Biochemist: The target is a TCP domain-containing protein, with this sequence: MSQASKHVEWCLNKAKKEIEECKKLGKRQKHRGLLKSNPNLEEAKKHLAKAEHDFEGITKFKEIGFSDWSMSAGFYCIYHCFLAVAAKFGYESSNQTCTISLMRFLKETNKIQLDEKFI

The starting minibinder is: QSFLDLLRRLFRAILKLFDDEDEDDDDKNFAKNPELQKAILSAANLAAYIMFFMFNSDDGDPEFLELFEELDEEAMKGAQSAFKSFLKWIKPSQ

The two are predicted to dock like this:
């Protein structure tokens, strides 16, 4: 099992446990992991808009002398791009490392499925 | 600038996933779109490098360190090159 697959599994279990705890306590559902859900193109489009906004910020922060904020804008641009892909494939993420591992997992899962078809 | 070029490629590839024109389009099928897979993997590696730099290794998080174990040599070099280009672009010459 790859490290991406192990981390995605951990992220899914984390969210499941946290949601179950919220239900037991009668609290609003919250989690800091990864949740499988229905594909959501509207949510995906919202993330793409946020990513585009952050992309514009990369150069603008540098122009006004806030280059360290350009690094943050670059990261959040990538992060929202990944959240858009996740939403398209039916995942909700509240965790940055889970989101990055999910992207690697999606690649691996498709590769494994494709290889099995050709055997 | 290679960092901005990587982000533009990522945007272009992801936008193809949301094209409504044709269900048989290979660009919409993640498994059949190698350009999308490469762009996402390269961006994931770059994001991991940025997170490592920004958080200055609160290195007790084993999940964060595990993000690097899956990199092949070419993906690692691409992510490092993009990150170094970005650092040069944001830092003053001193």
């Amino acid at each position: 099992m790859s490290q991406a697959s192990k981390h995605v599994e951990w992220c899914l279990n984390k969210a499941k446990k946290e949601i179950e705890e919220c239900k037991k306590l009668g609290k609003r559902q919250k989690h800091r992991g990864l949740l499988k859900s229905n594909p959501n193109l509207e949510e995906a489009k919202k993330h793409l808009a946020k990513a585009e906004h952050d992309f514009e910020g990369i150069t603008k922060f540098k122009e006004i002398g806030f280059s360290d904020w350009s690094m943050s804008a670059g990261f959040y641009c990538i992060y929202h791009c990944f959240l858009a892909v996740a939403a398209k494939f039916g995942y909700e993420s509240s965790n940055q490392t889970c989101t990055i591992s999910l992207m690697r997992f999606l690649k691996e899962t498709n590769k494994i499925q494709l290889d099995e078809k050709f055997i | 600038q290679s960092f901005l070029d990587l982000l533009r490629r990522l945007f272009r590839a992801i936008l193809k996933l949301f094209d409504d024109e044709d269900e048989d389009d290979d660009d919409k099928n993640f498994a059949k779109n190698p350009e999308l897979q490469k762009a996402i993997l390269s961006a994931a590696n770059l994001a991991a490098y940025i997170m490592f730099f920004m958080f200055n290794s609160d290195d007790g998080d084993p999940e964060f360190l595990e993000l690097f174990e899956e990199l092949d040599e070419e993906a690692m070099k691409g992510a490092q090159s993009a990150f170094k280009s970005f650092l040069k672009w944001i830092k003053p010459s001193q």

Structural biologist: Every structure here, and every gain, loss or neutral effect, is a computational estimate rather than a measurement.

Biochemist: How would F3M with L67Y change the binder's engagement with the target?

Structural biologist: It is predicted to weaken engagement. Binder Phe3, in helix 1, rests on target Gly74, while loop residue Leu67 lies against target Ser101 and Arg104. The mutant has no reliable placement, so I can't blame either substitution.

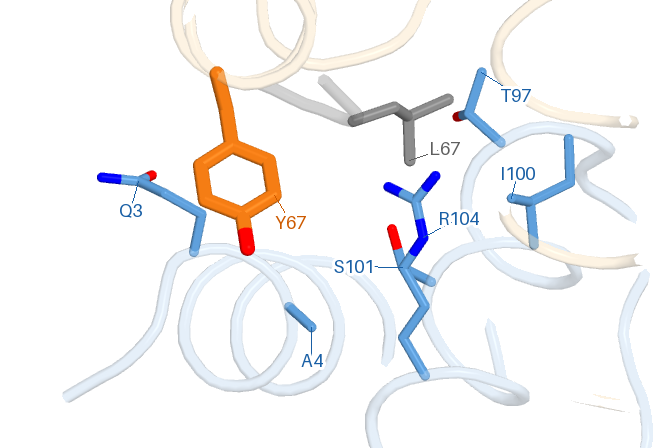
L67Y on the earlier design's pose near target Ser101 and Arg104, with the old side chain gray, the new orange and target residues blue. In every panel, a dashed line is a polar contact in that particular model; the discussion ignores those that don't recur across predictions.

Biochemist: What do you predict for complex formation with L67Q alone?

Structural biologist: It should be about unaffected. Glutamine could suit the polar target residues Ser101 and Arg104, but the modelled arrangement is too uncertain to show that. We keep the starting design.

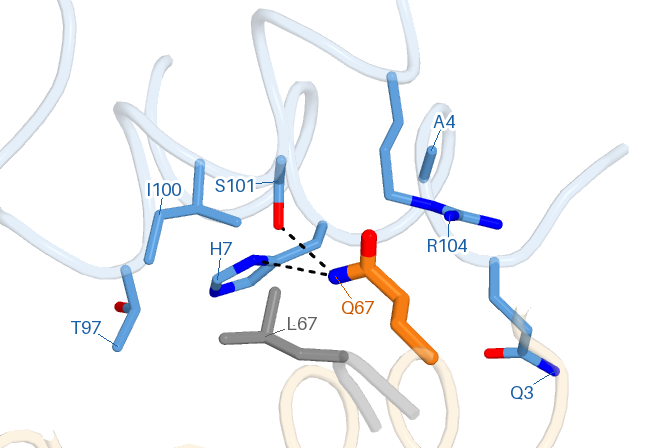
L67Q with target Ile100, Ser101 and Arg104.

Biochemist: Does D25S with D26T improve binding?

Structural biologist: Yes, in the predictions. Neither binder aspartate holds a steady contact, nor does the new Ser25, but Thr26 in helix 2 settles against target Lys88 and Phe89. Threonine's methyl group plausibly suits that aromatic ring better than a carboxylate does, though either substitution could contribute. This becomes the working design.

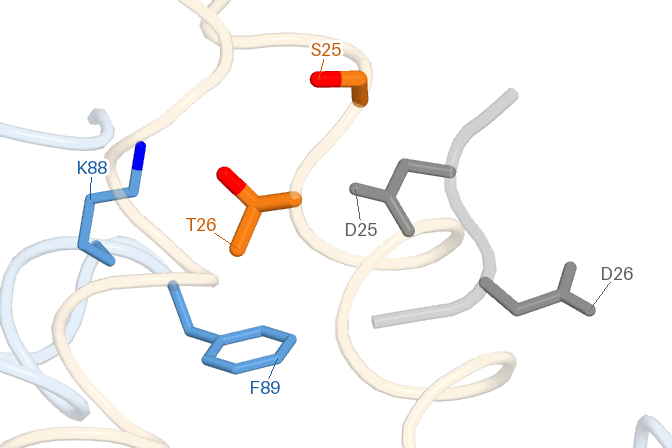
D25S and D26T near target Lys88 and Phe89, with the old binder laid onto the new pose.

Biochemist: Does L17F with F55R leave binding intact?

Structural biologist: Yes, and predicted binding improves. In helix 1, binder Leu17 touches target Val85 and Lys88, with a backbone hydrogen bond to the lysine. Phe17 gives up Val85 and that bond but reaches target Phe89, perhaps a better partner for a ring. The binder's loop residue Phe55 loses target Phe75 on becoming arginine. I can't divide the credit, and both carry forward.

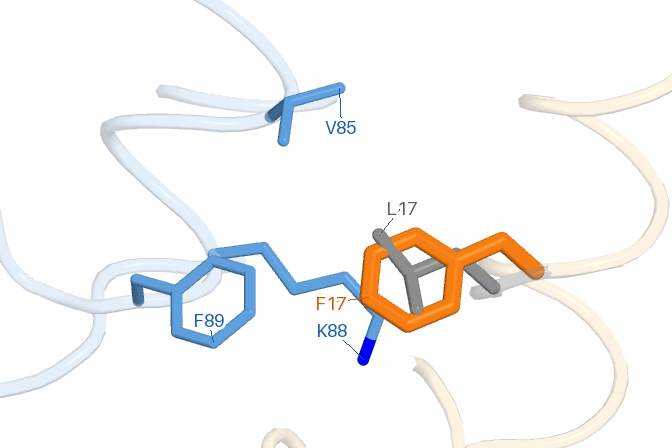
L17F with target Val85, Lys88 and Phe89.

Biochemist: Is complex formation favoured or disfavoured by I40V with F86L?

Structural biologist: Strongly disfavoured, by the computation. Binder Ile40, in helix 3, touches target Val85 and Met103; valine keeps only Met103. Binder Phe86, in helix 4, spans target Ile58, Ser70 and Met71; leucine keeps only Met71. Shrinking both probably leaves two hydrophobic patches underfilled.

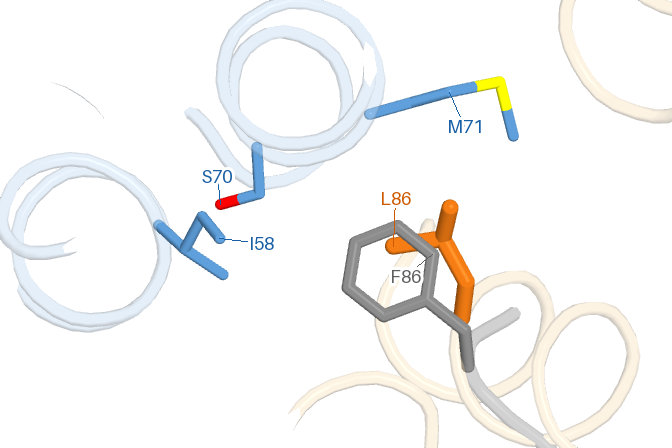
F86L with target Ile58, Ser70 and Met71.

Biochemist: How would M54I with F86M change engagement?

Structural biologist: The prediction is weaker engagement. Binder Met54, in helix 3, lies against target Met71, which the shorter, branched isoleucine only grazes. Binder Met86 keeps Met71 but loses the target's Ile58 and Ser70. Lost reach at either position could be responsible.

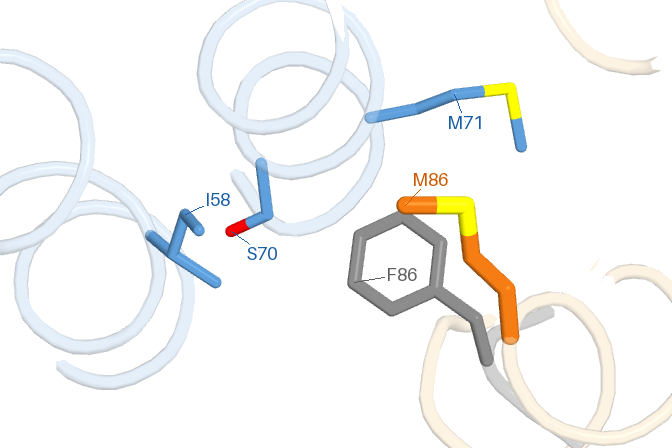
F86M with target Ile58, Ser70 and Met71.

Biochemist: What happens to complex formation with F11Y and F86L?

Structural biologist: It is predicted to stay about the same. In helix 1, binder Tyr11 keeps phenylalanine's contacts with target Leu48 and Glu52, loses Cys81 and adds a hydrogen bond to Glu52. Binder Leu86 hardly reaches even target Met71. Either the new bond compensates, or I40V mattered more in the earlier pairing with F86L. Neither substitution is kept.

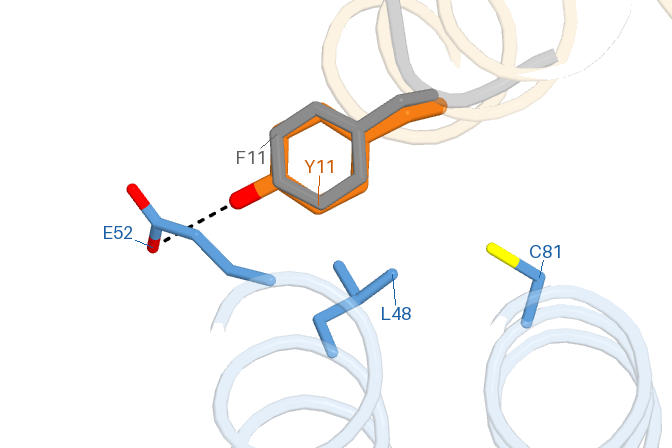
F11Y with target Leu48, Glu52 and Cys81.

Biochemist: Does D58S with E66Y improve binding?

Structural biologist: No, it's predicted to be roughly neutral. Both sit in the binder's long loop. Asp58 touches target Asn95 and hydrogen-bonds to the backbone of Gln96, and serine loses both contacts. Binder Glu66 touches target Gln3, whereas tyrosine meets His7. These loop contacts seem exchangeable.

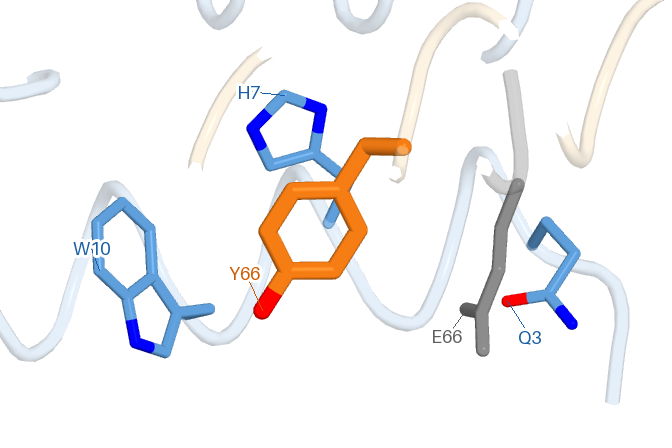
E66Y with target Gln3, His7 and Trp10.

Biochemist: Does T26Y leave binding intact?

Structural biologist: No, it severely impairs predicted binding. Binder Thr26 fits against target Lys88 and Phe89, and with tyrosine the complex has no dependable arrangement. My inference is that the large ring crowds a spot that binder Phe17 also uses.

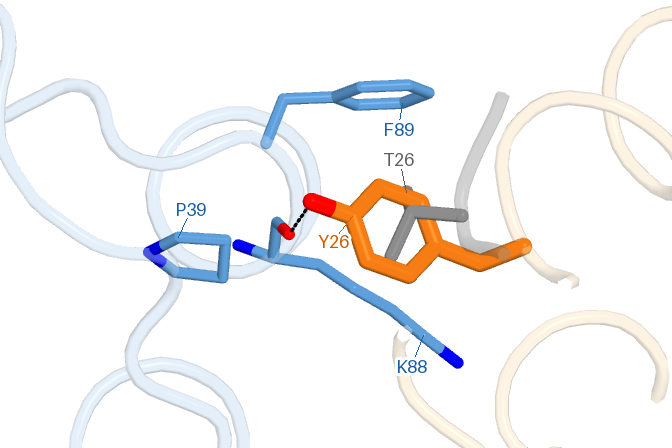
T26Y with target Pro39, Lys88 and Phe89.

Biochemist: Is complex formation favoured or disfavoured by R8K with F64Y?

Structural biologist: Neither, as modelled. In helix 1, binder Lys8 lies against target Phe55 as arginine does, and in the loop Tyr64 keeps phenylalanine's contact with target Thr97. Both preserve the side chain's general character, which probably explains the tolerance.

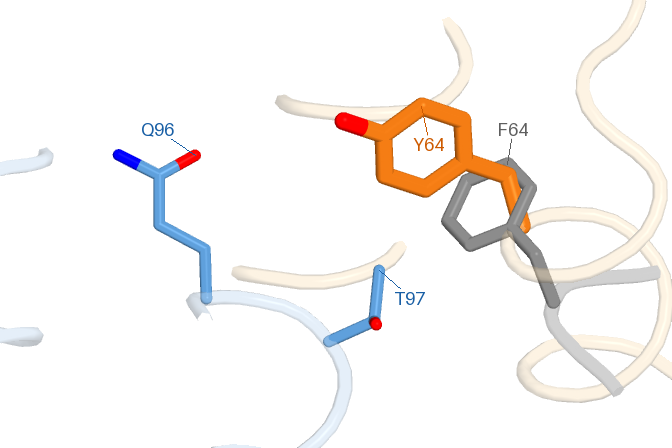
F64Y with target Gln96 and Thr97.

Biochemist: How would L67Q change engagement in the current working design?

Structural biologist: Predicted engagement is essentially unchanged. Binder Leu67 rests on target Ile100, Ser101 and Arg104. Glutamine loses Ile100, but hydrogen-bonds to Ser101 and Arg104, keeps the backbone bond to Arg104 and touches target Gln3 and Ala4. Polar contacts seem to replace hydrophobic ones at no net gain, so leucine stays.

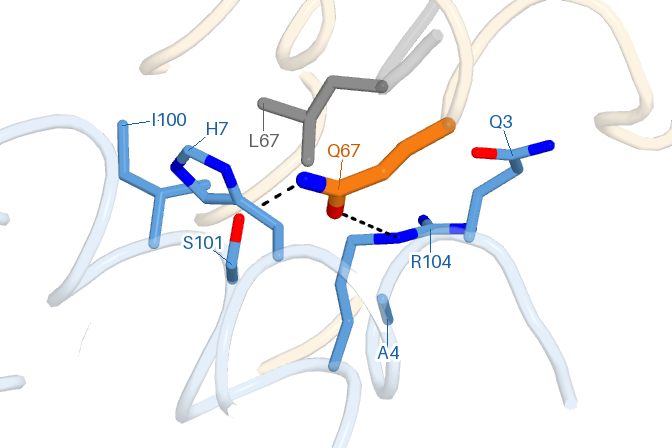
L67Q with target Gln3, Ala4, Ile100, Ser101 and Arg104.

Biochemist: What is your prediction for complex formation with R8E and F30S?

Structural biologist: It is heavily disfavoured, and the mutant can't be placed with confidence. Binder Arg8 lies on target Phe55, and Phe30, in helix 2, covers target Phe89, Leu106 and Asn110. Serine could hardly fill that largely hydrophobic patch, but the charge reversal at binder position 8 may also hurt.

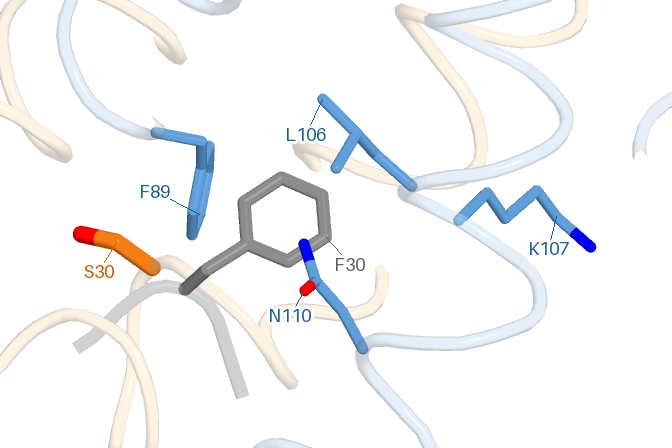
F30S with target Phe89, Leu106, Lys107 and Asn110.

Biochemist: Does L71R improve binding?

Structural biologist: Yes, it is predicted to. The binder's loop residue Leu71 only brushes target Arg104, and arginine has no steady partner, so direct contacts don't explain the gain. Elsewhere, binder Leu4, Ala47 and Ile50 pick up target Phe55, Ile78 and Met71, respectively, while the loop lets go of target His7 and Trp10. The helices may seat better. This is the new working design.

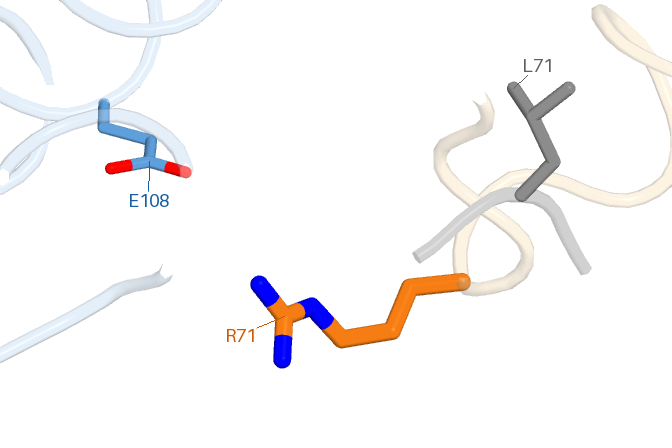
L71R near target Glu108, with the old binder laid onto the new pose.

Biochemist: Does D27H with D59I leave binding intact?

Structural biologist: Yes, predicted binding is essentially untouched. In helix 2, binder Asp27 skims target Phe89 and Asn110, while histidine sits against Phe89 and Gln113. Binder loop position 59 has no steady contact either way. The extra contact brings no evident benefit, so we keep both aspartates.

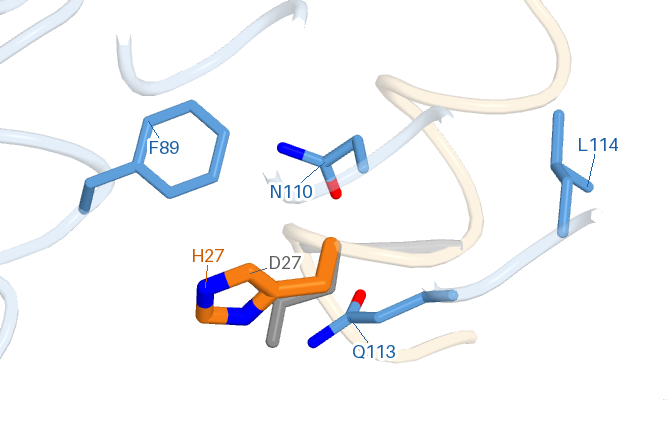
D27H with target Phe89, Asn110 and Gln113.

Biochemist: Is complex formation favoured or disfavoured by I90S?

Structural biologist: Neither; it is expected to be unaffected. Binder Ile90, in helix 4, touches target Ser67 and makes a backbone hydrogen bond with it. Serine loses the packing, keeps the bond and adds a backbone-to-backbone bond with target Asp68. The main chain may matter more here than the side chain.

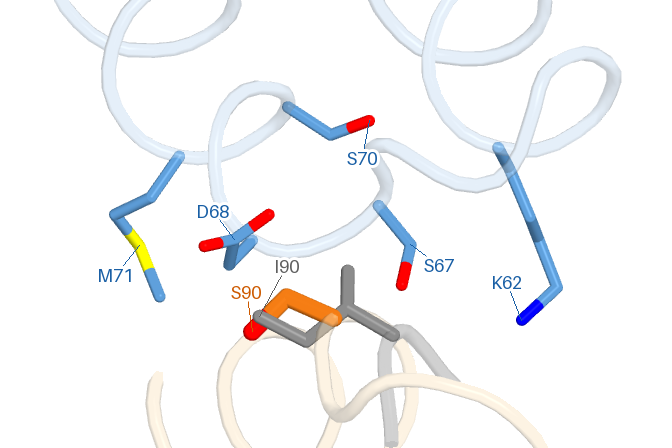
I90S with target Ser67 and Asp68.

Biochemist: How would F11I change engagement?

Structural biologist: It leaves computed engagement about the same. Binder Phe11 touches target Leu48, Ala51, Glu52, Phe55, Cys77 and Cys81; isoleucine retains Leu48, Glu52 and Phe55. As with tyrosine earlier, a bulky side chain covering Leu48 and Glu52 may be enough. Phenylalanine stays.

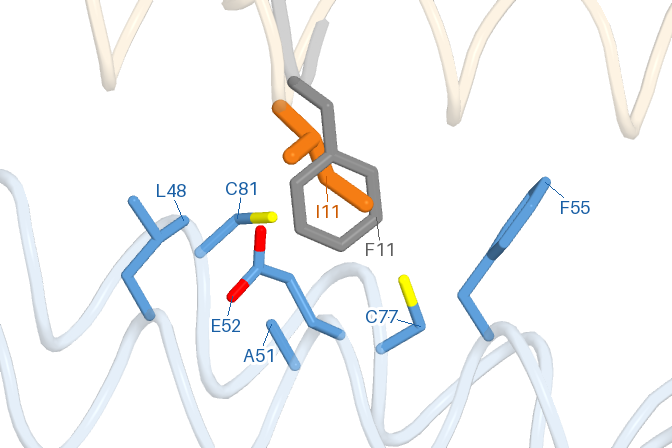
F11I with target Leu48, Ala51, Glu52, Phe55, Cys77 and Cys81.

Biochemist: What do you expect for complex formation with F53M and I90V?

Structural biologist: It is predicted to be disfavoured. Binder Phe53, in helix 3, touches target Met71; methionine doesn't, and neighbouring Met54 loses that contact too. Binder Val90 keeps isoleucine's contacts with target Ser67. Since serine is tolerated there, I suspect F53M, though it isn't tested alone.

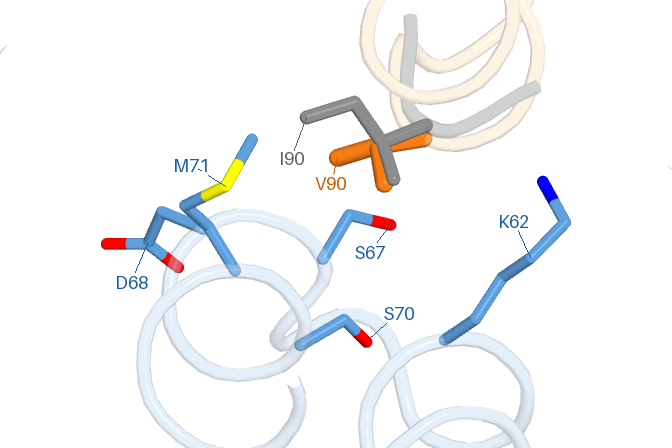
I90V with target Ser67, Asp68 and Met71.

Biochemist: Does Q37F with A48M improve binding?

Structural biologist: No, predicted binding is far worse. In helix 3, binder Gln37 lies against target Lys107, and Ala48 only just reaches target Ile100. Bulkier side chains might stop this helix from seating, but with no trustworthy structure for the mutant, that is conjecture.

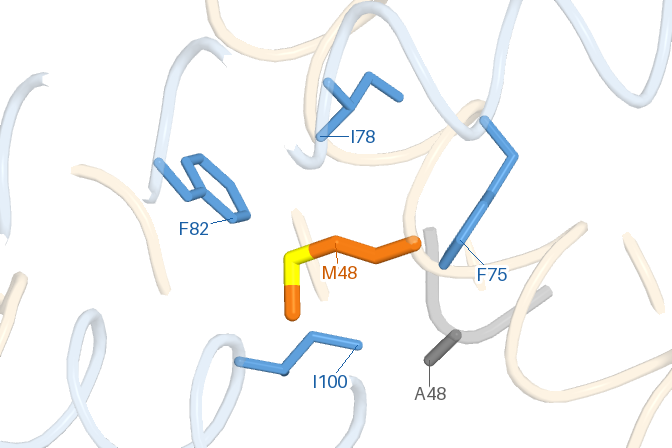
A48M on the earlier design's pose, with target Phe75, Ile78, Phe82 and Ile100.

Biochemist: Which design comes out best overall?

Structural biologist: The one carrying L17F, D25S, D26T, F55R and L71R. Its predicted binding is far better than the starting design's, and its interface is modelled with confidence.

Its sequence is: QSFLDLLRRLFRAILKFFDDEDEDSTDKNFAKNPELQKAILSAANLAAYIMFFMRNSDDGDPEFLELFEERDEEAMKGAQSAFKSFLKWIKPSQ

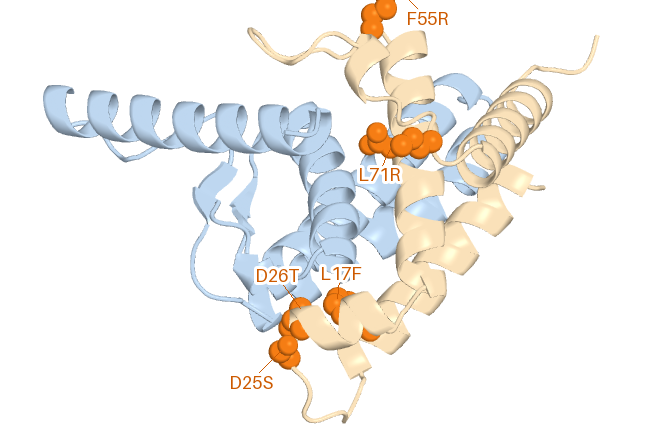
The final complex, with the target pale blue, the binder pale orange and side chains that differ from the start as orange spheres.

Biochemist: What does this target want from a binder?

Structural biologist: The predictions favour broad hydrophobic coverage. The binder's helix 1 lays Leu4, Leu7, Phe11, Ile14 and Phe18 along a surface that includes target Leu48, Phe55, Ile78 and Cys81. Around target Phe89, the favoured combination is aromatic binder residues at 17 and 30 with a compact threonine at 26. Helix 3 brings Ile40 and small alanines to target Phe82 and its neighbours. Binder Ile50, Phe53, Met54 and Phe86 gather around target Met71, and Trp89 covers target Ile58.

Binder positions 11 and 90 tolerate some variation, as does much of the long loop, which can take arginine at 55 and 71. The predictions argue against tyrosine at binder position 26 and, less certainly because these substitutions come in pairs, against shrinking Phe30 or Ile40, loosening the cluster around target Met71, or adding bulk at binder positions 37 and 48.